# Mutating an antibody Fv against a copper ion binding protein

The target is a copper ion binding protein from Gammaproteobacteria, or possibly one domain of it: MQTTTLTVDGMHCQGCVQIVQNVIEQQTGVKGCSVSLADKQARIAHDAETVSSEALAQAVQDAGYAAAPA

The starting Fv, numbered sequentially along each chain, is: VH: QVQLVQSGAEVKKPGSSVKVSCKASGGSFSRHMMHWVRQAPGQGLEWMGGIILKFRFIDYNQRFKGRVTITADESTSTAYMELSSLRSEDTAVYYCARGPGGGVLSLIFHYWGQGTLVTVSS VL: DIVMTQTPLSLSVTPGQPASISCRSSQSVAEKDTPQHLHWYLQKPGQSPQLLIYFASNRASGVPDRFSGSGSGTDFTLKISRVEAEDVGVYYCMQSWQFPLTFGQGTKLEIK

Predicted structure:
């Protein structure tokens, strides 16, 4: 079990937060996710052997939001 | 250039359902949010819900109390909206609409279908 | 739900004169350092709606510069500096700050 924090840019609304949270939570191996508009961050509990931090960042980028591990 | 082409007008009886299709051409499909908006005769616009197929994101306006089901098929680039337990008040033009891109742009309705008139009468 | 309230609901304007439409939201459609998630659409008679202004003040491609939008927080205005016959239709504001997405009631613009 690993905790990853992503910086997420481009979330400009509460609707954006709902979309980003859903994109992360649907990745296999994710156990939980908290997305903050104010902090521009997602905090993710995941099985690192199933999904890497880089793969999680890529999933958010594919949805149209800038993302990188913190 | 994206085009949204909807299925034709329908006449339905109360208590039945209708399924309206919206075919997108001229761009990628599954990464964009497709929205459904209706307009009763002489009335304003009402958002019904939307889908981003790639991310299995679906949201519905709770006003419809679970009568709306929104789906999509990537192989045909087609989104669907099904409204069940139809009432006369559901008589309206139903539009699909889409933004120009992903992210924050997915919530701005730049492209609109031509509309589908659904008439509910006994 | 965010309630969007437009005023007036109907306008009758002499060609060449200005027009102004107000849209108020029941809560802010922005936070610090975000765009204003307020958009304007025009529905001409017999047509689908079309995007006019996005993020409060940006004109969509092909929209004449006589259209301008302004405002922040909960109070927004669409202005037409000189109304032309082709501007006839119903104007709607919409918020995209949070789900469900919601529209104002519409403002019908007519030529007198």
């Amino acid at each position: 079990m690993q905790t990853t924090t992503l910086t997420v840019d481009g979330m400009h609304c509460q609707g954006c937060v709902q979309i980003v949270q859903n994109v992360i939570e649907q990745q296999t191996g994710v156990k939980g996710c908290s997305v903050s508009l104010a902090d521009k961050q997602a905090r993710i509990a995941h099985d690192a052997e199933t999904v890497s931090s880089e793969a999680l960042a890529q999933a958010v980028q594919d949805a149209g939001y800038a993302a990188a591990p913190a | 250039q994206v085009q949204l082409v909807q299925s034709g007008a329908e006449v339905k009886k109360p208590g039945s359902s209708v399924k309206v299709s919206c075919k997108a051409s001229g761009g990628s499909f599954s990464r964009h949010m497709m929205h459904w908006v209706r307009q009763a005769p002489g009335q304003g616009l009402e958002w019904m819900g939307g889908i981003i197929l790639k991310f299995r994101f679906i949201d519905y306006n709770q006003r419809f109390k679970g009568r709306v089901t929104i789906t999509a098929d990537e192989s045909t680039s087609t989104a669907y909206m099904e409204l069940s337990s139809l009432r006369s008040e559901d008589t309206a033009v139903y539009y699909c609409a889409r933004g120009p891109g992903g992210g924050v742009l997915s919530l701005i309705f730049h492209y609109w279908g031509q509309g589908t008139l659904v008439t509910v009468s006994s | 739900d965010i309630v969007m309230t437009q005023t007036p609901l109907s306008l009758s304007v002499t060609p060449g004169q200005p027009a102004s439409i107000s849209c108020r939201s029941s809560q802010s459609v922005a936070e610090k350092d975000t765009p204003q998630h307020l958009h304007w659409y025009l529905q001409k008679p017999g047509q689908s709606p079309q995007l006019l202004i996005y993020f409060a003040s940006n004109r969509a491609s092909g929209v004449p510069d006589r259209f301008s939008g302004s405002g922040s927080g909960t109070d927004f205005t669409l202005k037409i500096s000189r109304v032309e016959a082709e501007d006839v239709g119903v104007y709607y504001c919409m918020q995209s700050w949070q789900f469900p997405l919601t529209f104002g009631q519409g403002t019908k613009l007519e030529i007198k």

Every structure and outcome here comes from computational prediction, not from an assay.

1. Is the interaction with the target likely to be reinforced by heavy-chain V104I/light-chain W97F? No, it is predicted to stay much as it is. In CDR-H3, V104 rests against target C16, and the longer isoleucine also reaches target H12. In CDR-L3, the smaller ring of F97 stays on target C13 and Q14 but lets go of target L37, which light-chain E31 picks up. Neither mutation is kept, and the starting Fv remains the parent sequence.

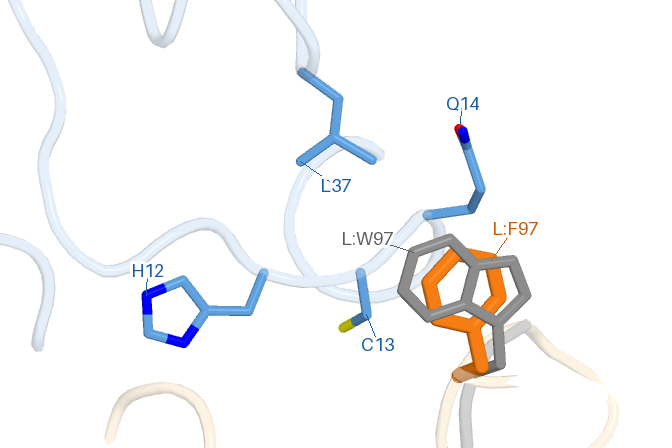
Light-chain W97F beside target H12, C13, Q14 and L37, with the old side chain gray, the new one orange and target residues blue. Each close-up shows one of several predicted models, with close polar atoms joined by dashes; the discussion ignores those that don't recur across predictions.

2. Where does heavy-chain R31H/light-chain W97F belong: stronger binder, weaker binder, or no change? No change is predicted. R31, in CDR-H1, lies against target D62 and hydrogen-bonds to its backbone, whereas the shorter histidine only grazes it. F97 behaves as before. The arginine's hydrogen bond seems dispensable in this pairing, and the parent sequence stands.

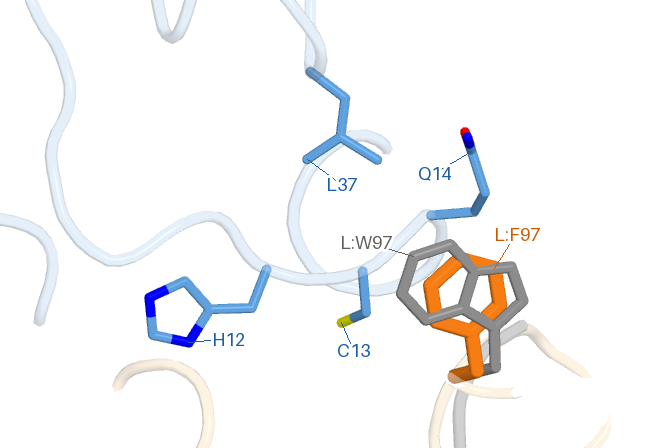
Light-chain W97F with target H12, C13, Q14 and L37.

3. Does light-chain F99Q hurt binding? Yes, predicted binding suffers badly. F99, in CDR-L3, covers G15 and I19 on a target helix, and with glutamine the complex cannot be modelled with confidence. Glycine leaves the helix surface open to a flat ring and isoleucine offers a hydrophobic neighbor, so a flexible, polar amide is probably a poor substitute. F99 stays.

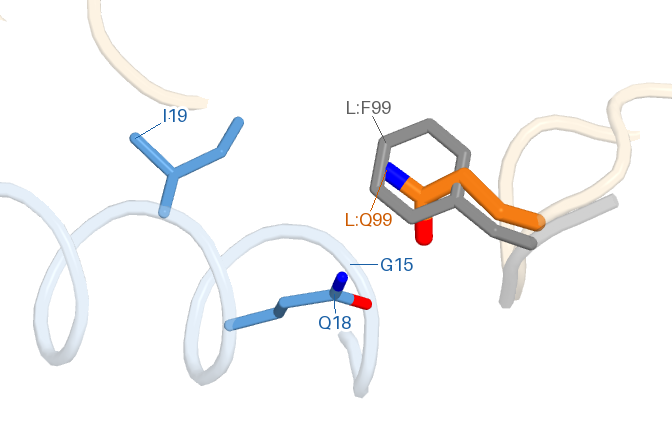
Light-chain F99Q with target G15, Q18 and I19.

4. Is light-chain W97F alone a stronger binder than the parent sequence, or a weaker one? Neither; it is predicted to bind equivalently. Phenylalanine preserves the packing on target C13 and Q14 and the backbone-to-backbone hydrogen bonds with target Q14 and G15. Light-chain E31 again takes over target L37, while light-chain H37 loses its hydrogen bond to the backbone of target H12. The smaller ring appears sufficient, but it is not adopted here.

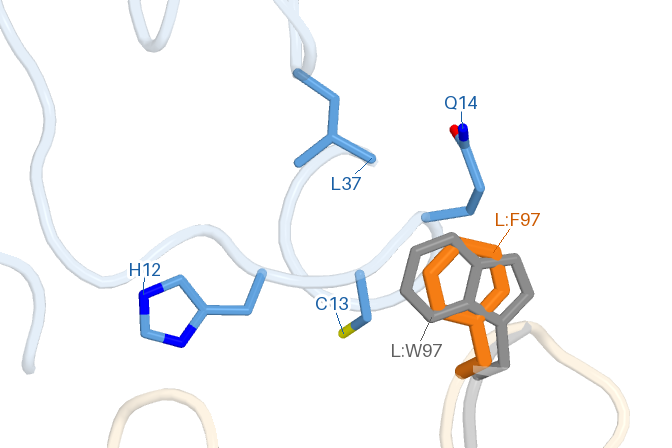
Light-chain W97F near target H12, C13, Q14 and L37.

5. What would you expect from light-chain H37L? Expect roughly unchanged binding. In CDR-L1, H37 contacts target H12 and C13 and hydrogen-bonds to the H12 backbone. Leucine, with no polar group to offer, retains only the C13 contact, and the backbone hydrogen bond between heavy-chain G103 and target A63 also disappears. This interface apparently absorbs those losses, and the parent sequence is unchanged.

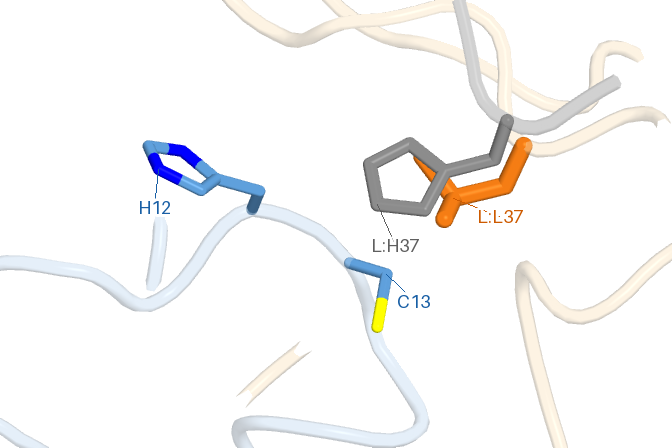
Light-chain H37L with target H12 and C13.

6. Is light-chain A30S likely to reinforce the interaction? No, the modelled interaction is left about as it is. Neither alanine nor serine at this CDR-L1 position holds a steady contact with the target, so the added hydroxyl presumably has no partner there. A30 stays.

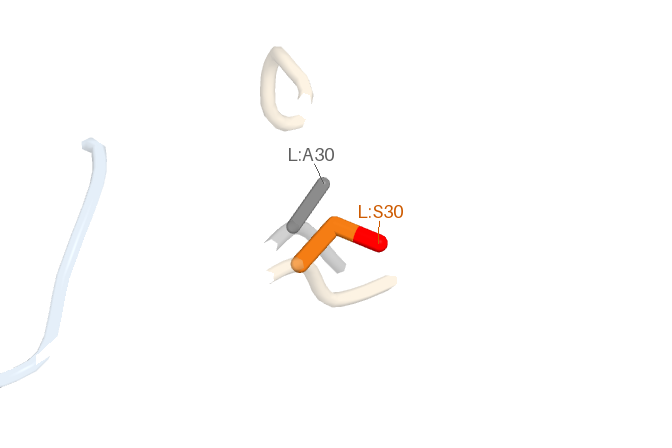
Light-chain A30S, with no target residue close enough to draw.

7. Which bin fits light-chain H37N/W97F: stronger, weaker, or no change? The prediction is no change. Asparagine, a hydrogen-bond donor like histidine, keeps both the packing on target H12 and the bond to its backbone, though it leaves target C13. F97 retains the tryptophan's contacts, this time including target L37, which light-chain E31 also meets. The pair looks conservative and is not carried forward.

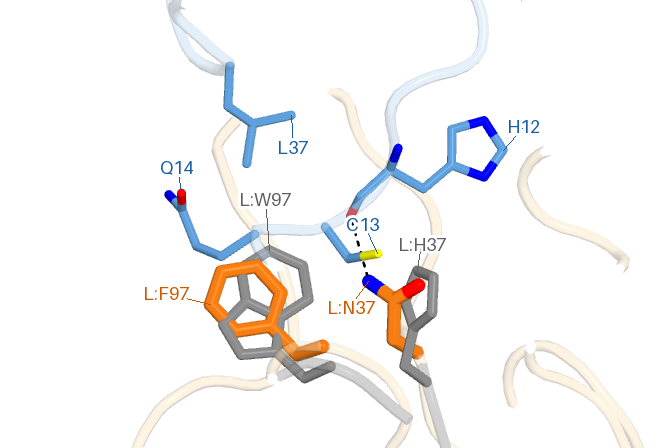
Light-chain H37N/W97F with target H12, C13, Q14 and L37.

8. Does light-chain T34I hurt binding? Yes, it is predicted to. T34, in CDR-L1, sits against target H12, and the isoleucine variant has no reliable placement on the target. A bulkier branched side chain without the hydroxyl may suit that polar histidine poorly, though there are no new contacts to confirm it. T34 is retained.

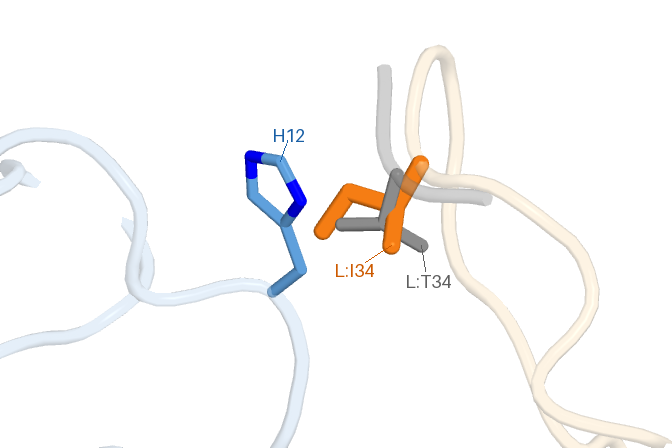
Light-chain T34I with target H12.

9. Which better describes light-chain E31I/S96K, stronger than the parent sequence or weaker? Weaker, by prediction. E31 in CDR-L1 only brushes target Q14 and L37, as S96 in CDR-L3 does target C13, and the variant yields no dependable complex. A long, charged lysine may not fit where serine does, or isoleucine may disturb its own loop, but the two effects cannot be separated. Both mutations are dropped.

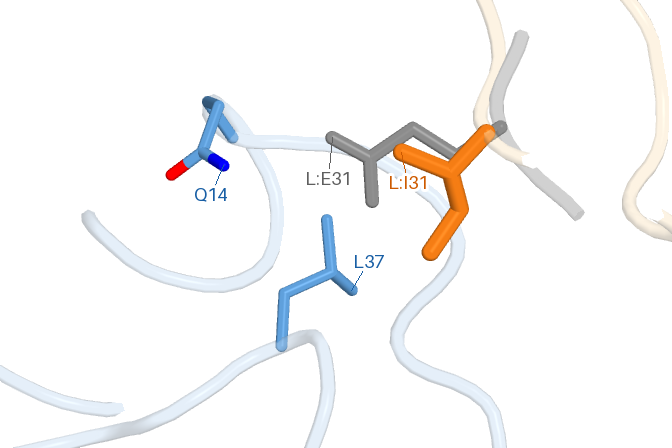
Light-chain E31I with target Q14 and L37.

10. What should we expect of heavy-chain R56E/V104K? Expect weaker binding, most likely. R56, in CDR-H2, skims target N22 and Q26, while V104 lies on target C16. The variant's position on the target is too uncertain to read contacts from. Putting a charge at the valine's nonpolar contact is a plausible cost, but the charge reversal at position 56 could also contribute. Neither is kept.

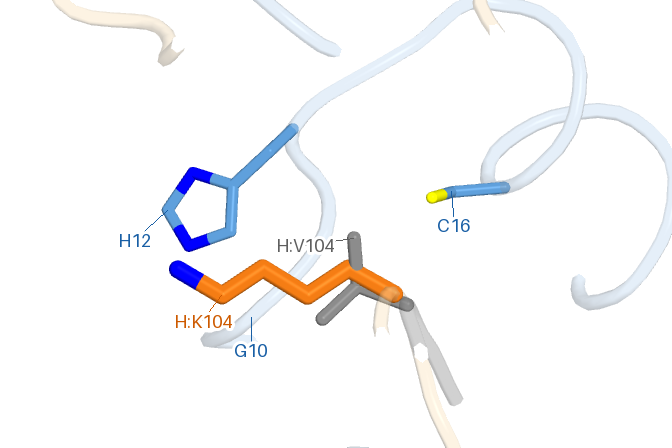
Heavy-chain V104K with target G10, H12 and C16.

11. Is the interaction likely to be reinforced by heavy-chain G102L? Yes, and the predicted gain is large. G102, in CDR-H3, hardly reaches target A63, whereas leucine settles against target G64. Elsewhere, heavy-chain D59 gains a hydrogen bond to target Q18. Leucine plausibly covers the backbone left exposed at the target's glycine, and it may also steady a flexible, glycine-rich CDR. This variant becomes the parent sequence.

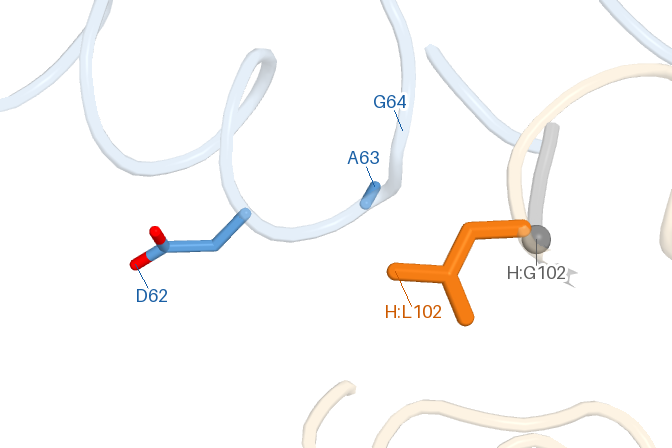
Heavy-chain G102L with target D62, A63 and G64.

12. On this new parent sequence, does light-chain H37N/W97F sort as stronger, weaker, or no change? No change is computed. N37 keeps the hydrogen bond to the backbone of target H12 but gives up the histidine's packing on target H12 and C13. F97 preserves the tryptophan's contacts, and light-chain E31 joins it on target L37. The pair is again tolerated but not adopted.

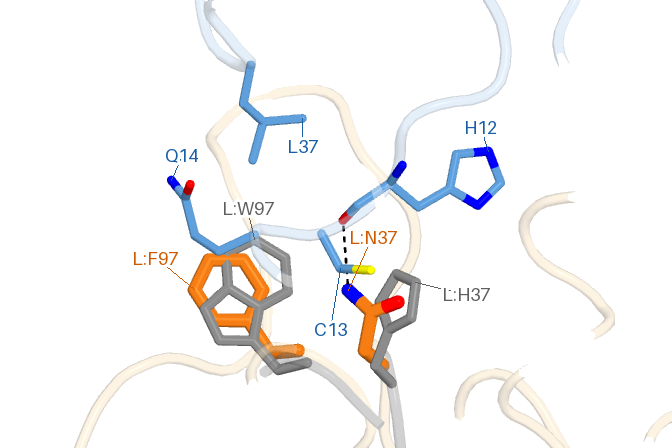
Light-chain H37N/W97F near target H12, C13, Q14 and L37.

13. Does heavy-chain F55N hurt binding? No, predicted binding is essentially unchanged. In CDR-H2, F55 spans V23, D62 and A63 on the target's helices, and asparagine still meets V23 and A63. The hydrogen bonds from heavy-chain R31 to target D62 and from heavy-chain D59 to target Q18 vanish, as does the contact of heavy-chain I52 with target I19. The contacts do not explain why this costs so little. F55 stays.

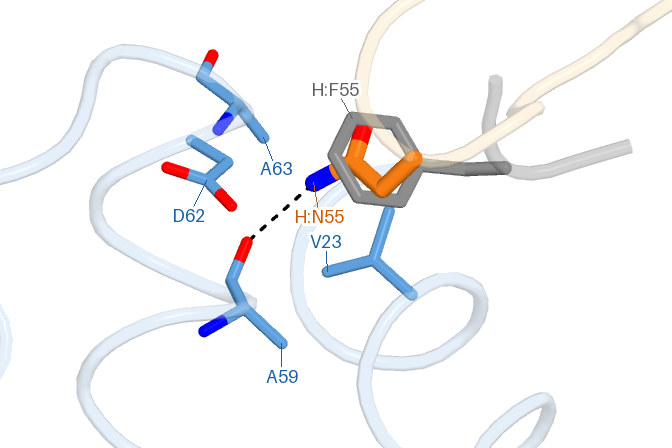
Heavy-chain F55N with target V23, A59, D62 and A63.

14. Is heavy-chain R56Y/light-chain W97F a stronger binder than the parent sequence, or a weaker one? A stronger one, as modelled. R56 only grazes target Q26, and tyrosine lightly touches both N22 and Q26. F97 keeps its backbone hydrogen bonds and cedes target L37 to light-chain E31. Because W97F alone is neutral in trial 4, the tyrosine may be responsible, but it is not tested alone and its faint contacts do not explain the gain. Both mutations enter the parent sequence.

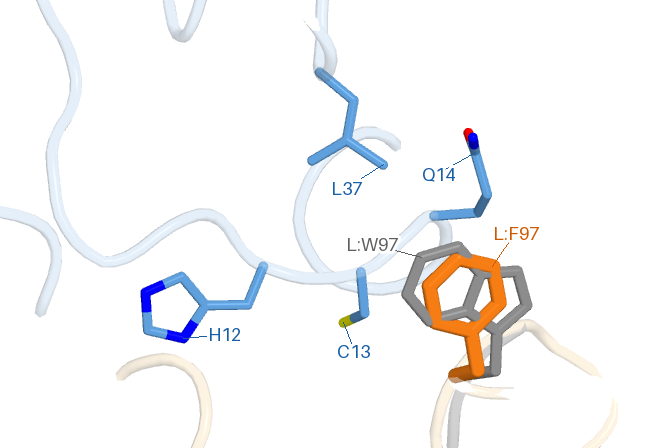
Light-chain W97F with target H12, C13, Q14 and L37.

15. What would you expect if light-chain T34E/H37L were applied? Expect weaker binding, probably. Glutamate trades the threonine's packing on target H12 for a hydrogen bond to it and adds a salt bridge with target K40. Leucine contacts target H12 and C13, just as H37 does in this parent sequence, and heavy-chain V104 now reaches H12 too. Nothing in these contacts accounts for the decline, although new polar interactions do not always repay the cost of displacing water. The pair is dropped.

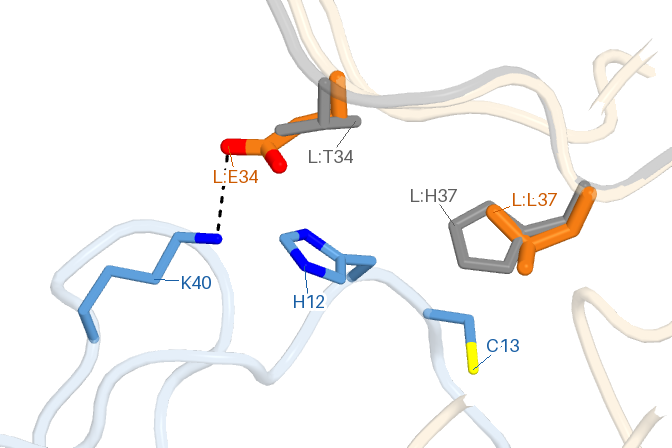
Light-chain T34E/H37L with target H12, C13 and K40.

16. Where would you place light-chain A30S/T34E: stronger, weaker, or no change? No change is predicted. S30 finds no lasting contact, while E34 lies against target H12, as threonine does, and again forms the salt bridge with target K40. Glutamate can evidently be accommodated. Since H37L is also tolerated in trial 5, the loss in trial 15 may come from combining the two, or from leucine fitting the later parent sequence less well. Neither A30S nor T34E is kept.

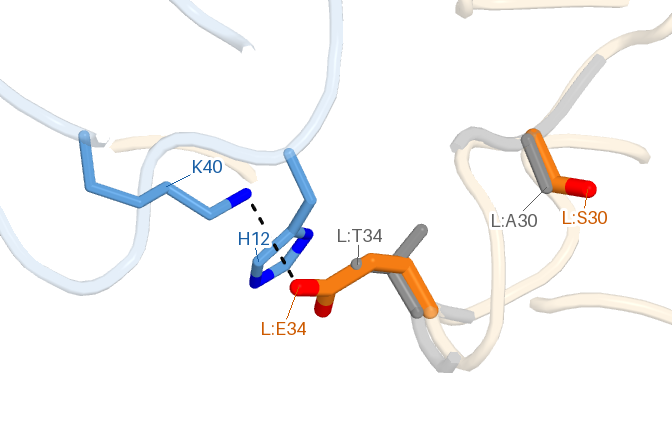
Light-chain A30S/T34E with target H12 and K40.

The best design is that of trial 14, which carries heavy-chain R56Y/G102L and light-chain W97F and is predicted to bind far better than the starting Fv: VH: QVQLVQSGAEVKKPGSSVKVSCKASGGSFSRHMMHWVRQAPGQGLEWMGGIILKFYFIDYNQRFKGRVTITADESTSTAYMELSSLRSEDTAVYYCARGPGLGVLSLIFHYWGQGTLVTVSS VL: DIVMTQTPLSLSVTPGQPASISCRSSQSVAEKDTPQHLHWYLQKPGQSPQLLIYFASNRASGVPDRFSGSGSGTDFTLKISRVEAEDVGVYYCMQSFQFPLTFGQGTKLEIK

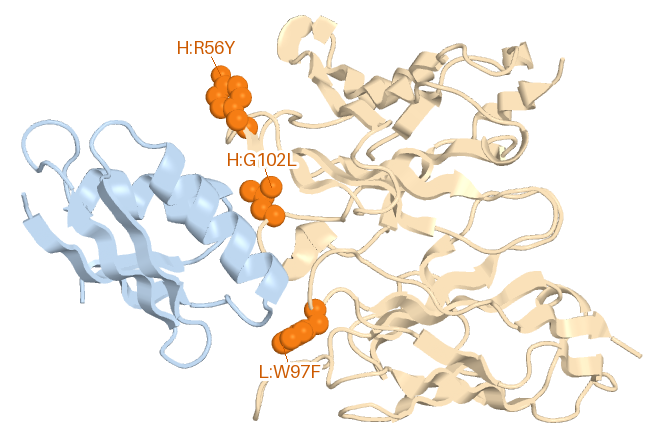
The whole final complex, with the target pale blue, the binder pale orange and the side chains that differ from the start as orange spheres.

What, then, does this target want from a binder? The predictions favor aromatic and hydrophobic side chains along the target helix that begins at Q14. Light-chain F99 covers target G15, Q18 and I19, and it is the most sensitive position tested. Heavy-chain I52, F57 and V104 line the same helix, though I52 and F57 are never varied. At light-chain 97, either tryptophan or phenylalanine serves, with the backbone hydrogen-bonding to target Q14 and G15.

Near target D62 to G64, the predictions most clearly favor leucine over glycine at heavy-chain 102. Its G64 contact is not among the final design's steady ones, so it may act partly by shaping the loop. Heavy-chain R31, F55 and G103 also meet this patch, with histidine tolerated at 31 and asparagine at 55. At the rim, tyrosine at heavy-chain 56 is favored together with light-chain F97. Around target H12, which light-chain T34, P35 and H37 contact, polar side chains are the safer choice: threonine or glutamate at 34, and histidine or asparagine at 37.

The predictions disfavor light-chain F99Q above all, and also light-chain T34I. They likewise count against light-chain E31I/S96K, light-chain T34E/H37L and heavy-chain R56E/V104K, each as a pair. An extra hydrogen bond or salt bridge is not, by itself, a reason to expect stronger binding.